Nanobody design against a DUF1036 domain-containing protein from Rhodobacterales

Target sequence: MGAATFFAIATPGAAIASLSLCNQSYDVLNIAIAEPHGAEFVTSGWWRVAPNQCATLRPEALQARYYYIFAADVFGNEALPGSTPMCIATGKFEIEGQQDCLIRGYLDARFYEIDTQQQDNWTVFVAPRP

Starting nanobody, numbered sequentially like the target: QVQLVESGGGSVQAGGSLRLSCAASGSIADFDLKAWFRQAPGKGREGVAVIYNGARYADAVKGRFTISQDNAKNTLYLQMNSLKPEDTAMYYCAAAKLSDDLGEQDDPFDFYYWGQGTQVTVSS

Folding the sequences together gives this model.
């Protein structure tokens, strides 16, 4: 008598690894990110995130420990005050390097540092401004 | 598509008042976000006042400007009091429907439907 062992193998649904931002403030936010690419950073924008919504900024497993986020409202106020200078532009952009932003026709912005602790996904929460 | 048409701009002495209007071709109530932006010569376009679950304002205009809407007249307003020369700019009406699909990069200004603008000039 052969025992048929049924293993219900639940395929572990690999959670989609991601960098996400959830806006718990009262303002619509425009978001830019900086991520390492070799020896330099690449900045890209813009994602818009309304109050009480989340957006996926990176839909793939995080491969770096440190990421950077710039978040501003339509009035120009920073929603995530940061100290790391990077390049941005007013329209949709993808910019290599963080040096000489103004000379290259870009703008300077101070990005907030995210330490993902080597996790392959991370969620940033933006609180209301004081 | 919706069309937005601003009116009420003009020249005024410092300390004066103006009321801007923005007539919408569709129902203004169907938009989640309604706003006034402005652009001074040589500067970028900046938010002035927004209606989204309440009214919010740029710091430079708090207490002087009031955004409101009249759904029956399908019109957005900006009441501007105690005007200063620094308020001189082209003023734009803007409206947006918010989306649940937030994984896409975009130009921030393509998020909105825009009017053609109305000039406000404040002389000292």
């Amino acid at each position: 008598m052969g025992a048929a062992t049924f293993f219900a193998i639940a395929t572990p649904g690999a959670a989609i690894a991601s960098l996400s931002l959830c806006n718990q403030s009262y303002d619509v936010l425009n978001i830019a990110i900086a991520e390492p690419h070799g020896a330099e950073f690449v900045t890209s924008g813009w994602w818009r995130v309304a109050p009480n919504q989340c957006a996926t900024l990176r839909p793939e497993a995080l491969q770096a420990r440190y990421y950077y986020i710039f978040a501003a409202d339509v009035f120009g106020n920073e929603a995530l005050p940061g100290s790391t200078p990077m390049c941005i532009a007013t329209g949709k952009f993808e910019i290599e390097g963080q040096q000489d932003c103004l000379i290259r026709g870009y703008l300077d912005a101070r990005f907030y540092e995210i330490d993902t602790q080597q996790q392959d996904n991370w969620t940033v929460f933006v609180a209301p401004r004081p | 598509q919706v069309q937005l048409v601003e009116s009420g701009g003009g020249s005024v002495q410092a300390g004066g008042s103006l009321r801007l209007s923005c007539a919408a071709s569709g129902s203004i109530a169907d938009f989640d976000l309604k706003a006034w932006f402005r652009q001074a010569p040589g500067k970028g376009r900046e938010g002035v006042a927004v209606i989204y679950n309440g009214a919010r304002y740029a710091d430079a205009v708090k207490g002087r400007f009031t955004i409101s809407q009249d759904n029956a007249k399908n019109t957005l307003y900006l009441q501007m009091n105690s005007l200063k020369p620094e308020d001189t700019a082209m003023y734009y009406c803007a409206a947006a429907k918010l989306s649940d699909d937030l994984g896409e990069q975009d130009d921030p200004f393509d998020f909105y439907y825009w009017g053609q603008g109305t000039q406000v000039t404040v002389s000292s």

All structures and binding outcomes here come from computed predictions of the interface, not from measurements.

1. Q: Would swapping the starting design for the Pro108Phe variant improve predicted binding? A: No, it is a large setback. In CDR3, Pro108 rests against the target's Trp46 and Gly91. Phenylalanine keeps Trp46, reaches Asn30 and forms a backbone hydrogen bond with Thr90, but leaves Gly91. Proline's compact, rigid ring may matter more than the added contacts.

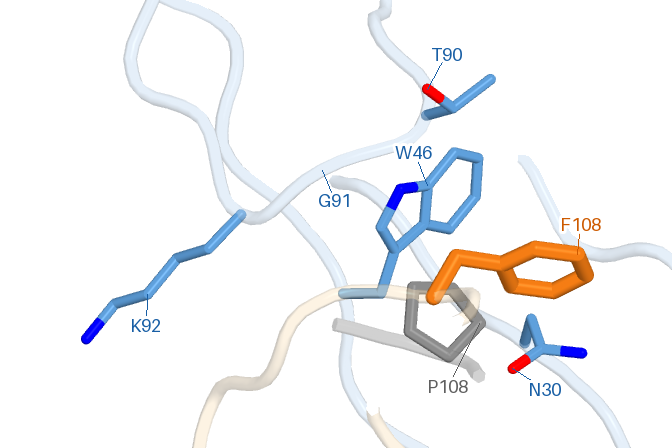
Pro108Phe near the target's Trp46 and Gly91, with the old side chain gray, the new one orange and target residues blue. Dashes in these pictures mark polar contacts in a single prediction; a bond that most other predictions lack is treated as absent in the text.

2. Q: Does Val50Lys/Pro108Glu show enhanced predicted affinity over the starting design? A: No, it is greatly diminished. Val50 in CDR2 normally meets the target's Phe75, and Pro108 its Trp46, but this variant cannot be placed reliably. Charges probably suit these aromatic surfaces poorly, though neither change can be blamed individually.

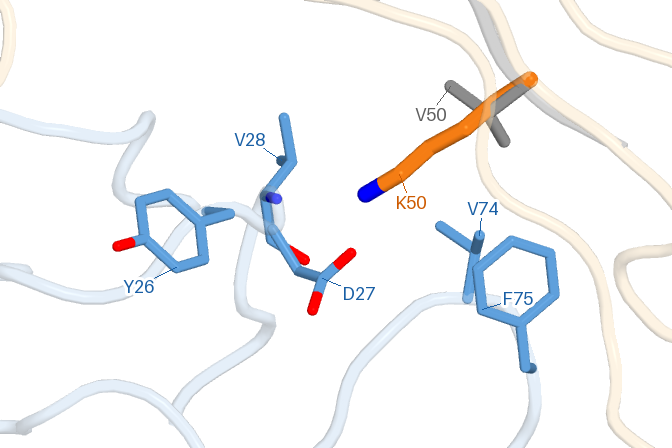
Val50Lys, laid onto the earlier pose, near the target's Val74 and Phe75.

3. Q: How would you describe the impact of Arg56Val/Tyr57Met on binding? A: Strongly negative, by prediction. In CDR2, Arg56 forms a salt bridge with the target's Asp27 and lies along Tyr26 and Phe75; valine holds none of these. Methionine trades Tyr57's faint contact with Phe75 for Asp27, and the binder's framework lets go of the target's Val74. Losing arginine's charge and reach is a plausible cause, but the changes are not separated.

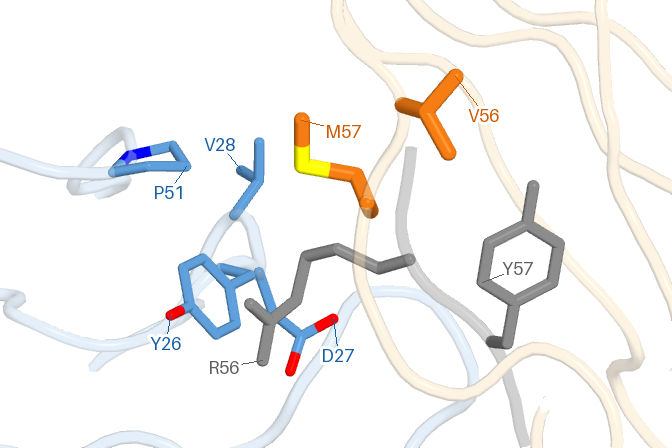
Arg56Val/Tyr57Met near the target's Tyr26 and Asp27, with the old binder laid onto the new pose.

4. Q: Is binding expected to get worse or better with Glu104Thr? A: Better, and this becomes the working design. Both residues at this CDR3 position only graze the target's Trp46 and Trp47, so the contacts do not explain the gain. A small, neutral side chain may be easier to accommodate there.

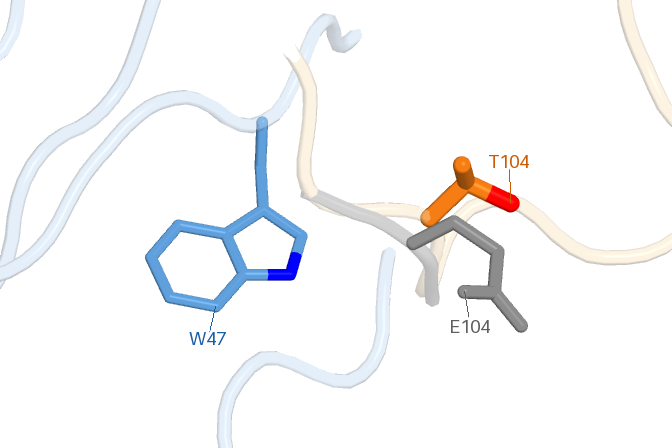
Glu104Thr beside the target's Trp47.

5. Q: What does Leu102Pro/Pro108Phe do to predicted affinity? A: It lowers it sharply. In CDR3, Pro102 keeps leucine's contact with the target's Gln53 but drops Ala55, while Phe108 again leaves Gly91 for Asn30 and Thr90, also reaching Ala72. The binder's Gln105 loses its hydrogen bond to the target's Phe93 backbone. Step 1 makes Phe108 the likelier culprit.

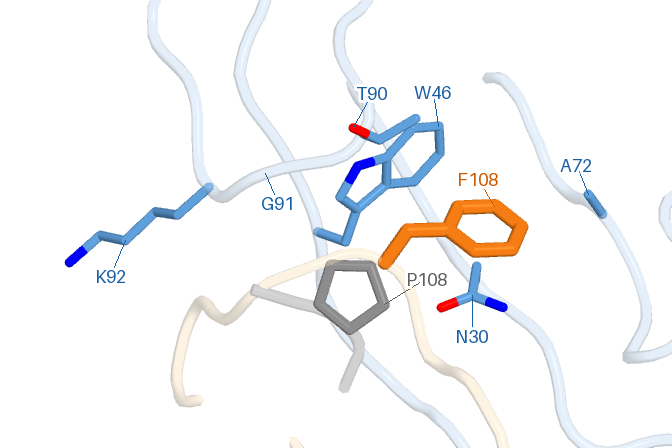
Pro108Phe among the target's Asn30, Trp46, Ala72 and Thr90.

6. Q: Would swapping the working design for Leu33Phe/Asn53Gly improve modelled binding? A: Yes, it is an improvement, and both changes join Thr104 in the working design. Phe33 in CDR1 meets the target's Val28 as leucine did, while CDR2 position 53 makes no lasting contact either way. The binder's Tyr112 now leans against the target's Arg48. A larger ring may cover Val28 better, or glycine may relax CDR2; the credit cannot be divided.

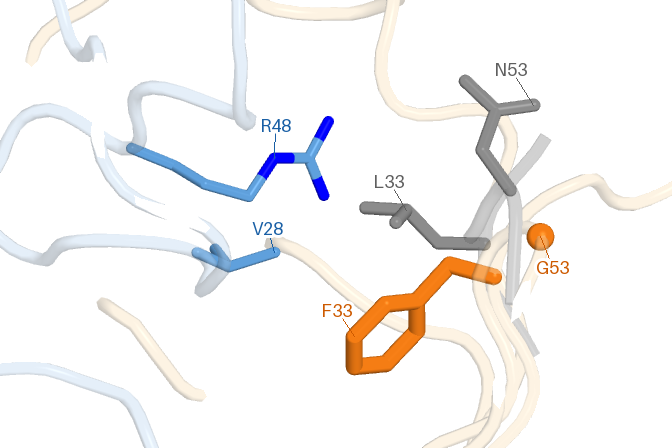
Leu33Phe/Asn53Gly with the target's Val28 and Arg48.

7. Q: Does Asp100Ser show enhanced predicted affinity over the working design? A: No, it is comparable, and aspartate stays. Serine gives up this CDR3 position's backbone hydrogen bond with the target's Arg48, and the binder's Leu102 slips off the target's Gln53. Neither contact appears essential.

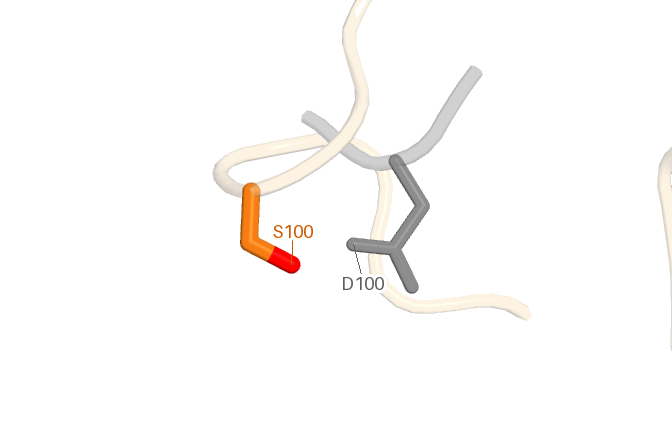
Asp100Ser, with the old binder laid onto the new pose and no target residue close enough to draw.

8. Q: How would you describe the impact of Pro108Phe on the current working design? A: Strongly negative, in the model. Phenylalanine again exchanges the target's Gly91 for Asn30 and Thr90, and the binder's Gln105 loses its bond to the target's Phe93. The replacement seems to disturb the neighboring stretch of CDR3.

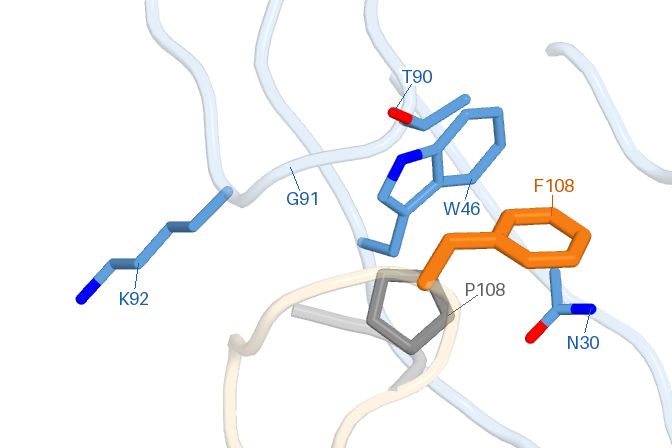
Pro108Phe with the target's Asn30, Trp46, Thr90 and Gly91.

9. Q: Is binding expected to get worse or better with Gly103Ser? A: Worse. Gly103 in CDR3 skims the target's Trp47, Ala55 and Thr56, and serine adds no firm contact. The binder's Phe111 loses the target's Trp46 and Trp47, along with a backbone hydrogen bond to Arg48. Glycine may permit a loop shape that seats Phe111.

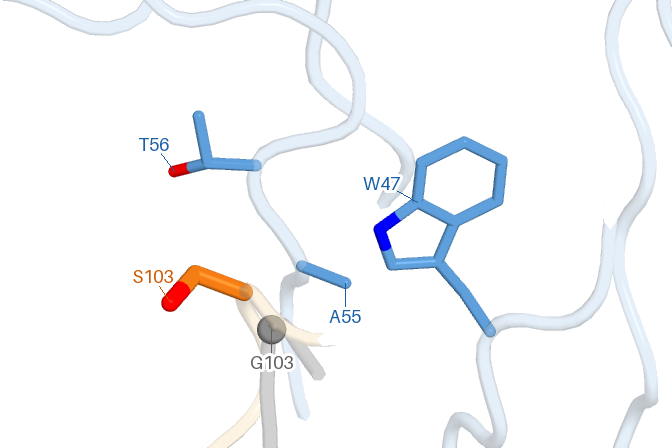
Gly103Ser near the target's Trp47, Ala55 and Thr56.

10. Q: What does Gly103Ser/Pro108Phe do to predicted affinity? A: It lowers it greatly. Ser103 now hydrogen bonds to the backbone of the target's Thr56, but Phe108 leaves Gly91 and Gln105 again loses its bond to Phe93. Each change is unfavorable alone, and the new bond does not rescue the pair.

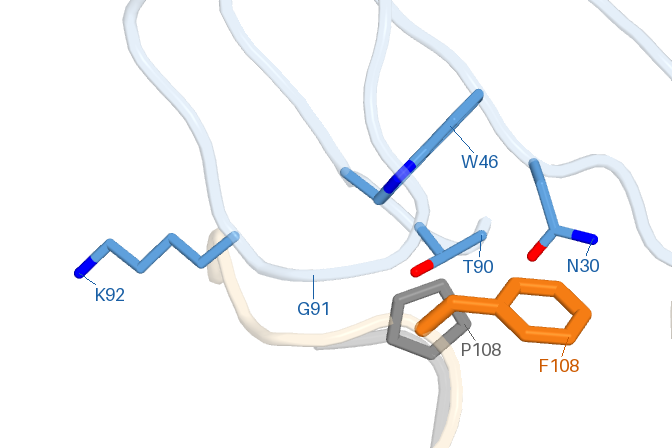
Pro108Phe beside the target's Asn30 and Trp46.

11. Q: Would swapping the working design for Ser99His improve predicted binding? A: No, it is a lateral change, and serine stays. Histidine drops this CDR3 position's light touch on the target's Gln53. The binder's Asp106 gains a salt bridge with the target's Arg48, perhaps offsetting contacts shed by the binder's Leu98, Leu102 and Phe111.

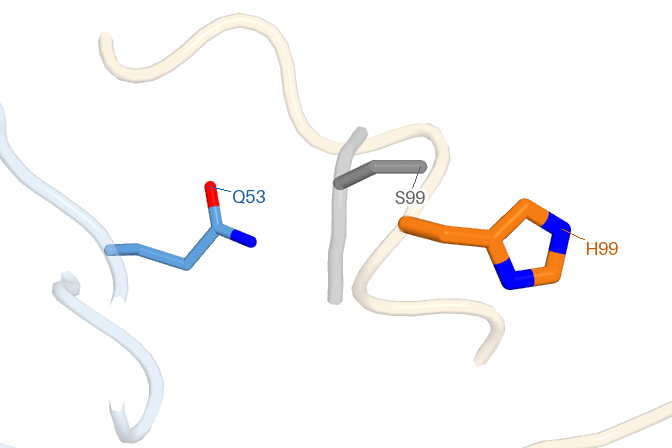
Ser99His near the target's Gln53.

12. Q: Does Gln105Arg/Asp106Arg show enhanced modelled affinity over the working design? A: No, it is comparable, and is not kept. In CDR3, Arg105 spreads along the target's Ser44 to Trp47 and keeps the Phe93 hydrogen bond, but loses the one to Gly45 and brings positive charge near Lys92. Arg106 retains aspartate's backbone pairing with Trp46, while the binder's Asp59 loses its salt bridge to the target's Arg129. The surviving backbone bonds may explain the tolerance.

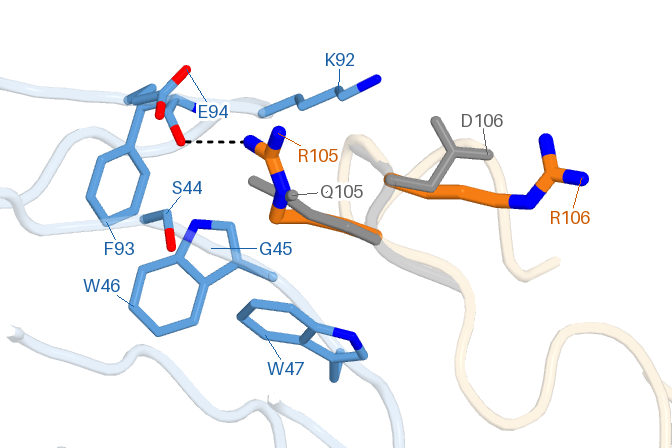
Gln105Arg/Asp106Arg along the target's Ser44 to Trp47, Lys92 and Phe93.

13. Q: How would you describe the impact of Leu102Pro/Pro108Phe on the current working design? A: Negative, by prediction. Pro102 now keeps both the target's Gln53 and Ala55, and Phe108, though off Gly91, forms backbone hydrogen bonds with Arg48 and Thr90. However, the binder's Gln105 loses the target's Phe93, and Phe111 loses Trp46 and Trp47. The setback is milder than in step 8, so Pro102 may partly compensate here.

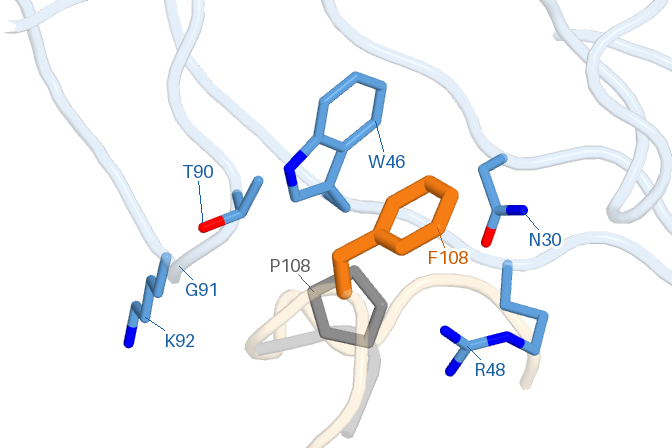
Pro108Phe with the target's Trp46, Arg48 and Thr90.

14. Q: Is binding expected to get worse or better with Pro108Gly? A: Much worse. Glycine gains a backbone hydrogen bond with the target's Arg48 but gives up Trp46 and Gly91, which the binder's Phe111 and Asp107 also leave, respectively. Since smaller and larger replacements both fare badly, proline probably supplies both a snug fit and backbone restraint.

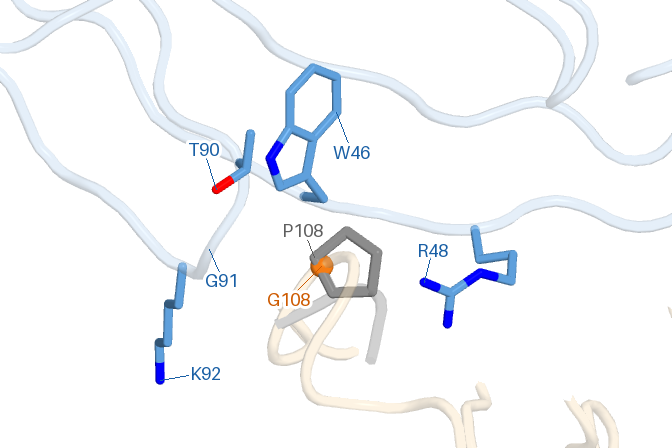
Pro108Gly near the target's Trp46, Arg48 and Gly91.

15. Q: What does Tyr52Arg/Gly103Pro do to predicted affinity? A: It lowers it sharply. Arg52 in CDR2 keeps tyrosine's contact with the target's Pro51, while Pro103 presses against Arg48, Gln53 and Ala55. The binder's Leu98, Leu102 and Asp107 lose the target's Arg48, Gln53 and Gly91, respectively. Proline may distort a turn that needs glycine, consistent with step 9, though Arg52 could contribute.

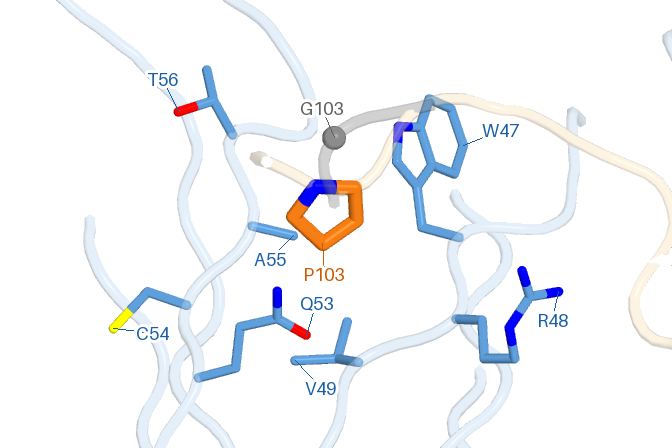
Gly103Pro among the target's Arg48, Gln53 and Ala55.

16. Q: Would swapping the working design for Thr104Trp improve predicted binding? A: No, it is a large setback. Where threonine only brushes the surface, tryptophan lies against the target's Ser44, Gly45, Trp47 and Lys92. The binder's Gln105 loses its hydrogen bonds to the backbones of the target's Gly45 and Phe93, suggesting that the bulky ring displaces its neighbor.

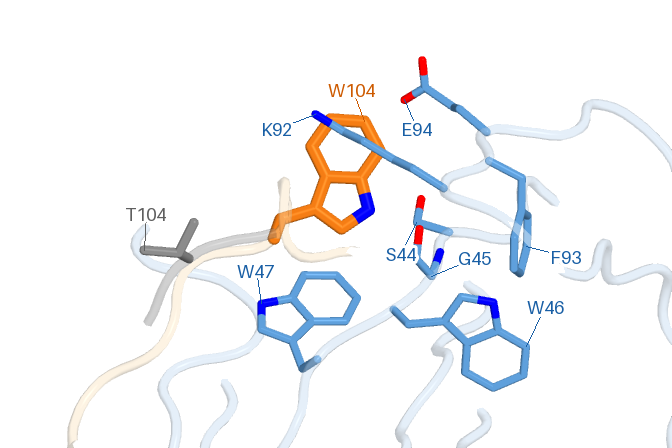
Thr104Trp near the target's Gly45, Trp47 and Lys92, with the old binder laid onto the new pose.

The best design is the working design from step 6, Leu33Phe/Asn53Gly/Glu104Thr, predicted to bind far better than the start and with a confidently modelled interface: QVQLVESGGGSVQAGGSLRLSCAASGSIADFDFKAWFRQAPGKGREGVAVIYGGARYADAVKGRFTISQDNAKNTLYLQMNSLKPEDTAMYYCAAAKLSDDLGTQDDPFDFYYWGQGTQVTVSS

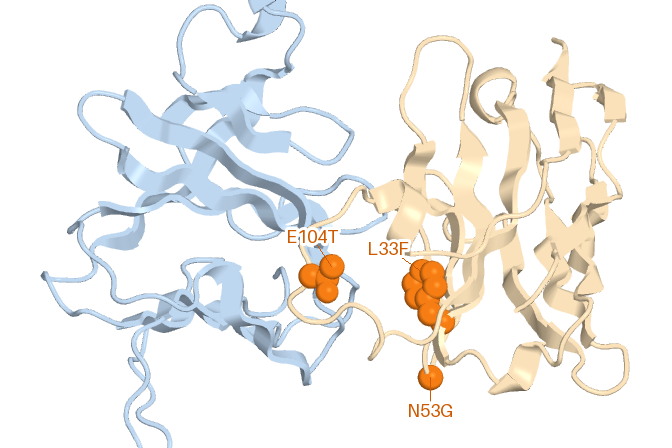
The final complex, with the target pale blue, the binder pale orange and side chains that differ from the start as orange spheres.

The predictions favor a CDR3 that follows the target's Gly45 to Arg48 strand. That means proline at binder position 108 against Trp46 and Gly91, backbone pairing between position 106 and Trp46, a long polar side chain at 105 reaching the Phe93 backbone, and aromatic residues at 111 and 112 by Arg48. Glycine is preferred at 103 and small, neutral threonine at 104, while 99 and 100 tolerate the replacements tried.

Outside CDR3, the favored design has Phe33 against the target's Val28, paired with Gly53 in the binder. Nonpolar Phe37, Val50 and Ala58 cover the target's Val74 and Phe75, and Arg56 pairs with its Asp27, though none is tested alone. The predictions argue against replacing Pro108 or Gly103, adding bulk at 104 and, less certainly, putting charge at 50 or shortening Arg56. New contacts seem to offer little when they unseat the rest of the loop.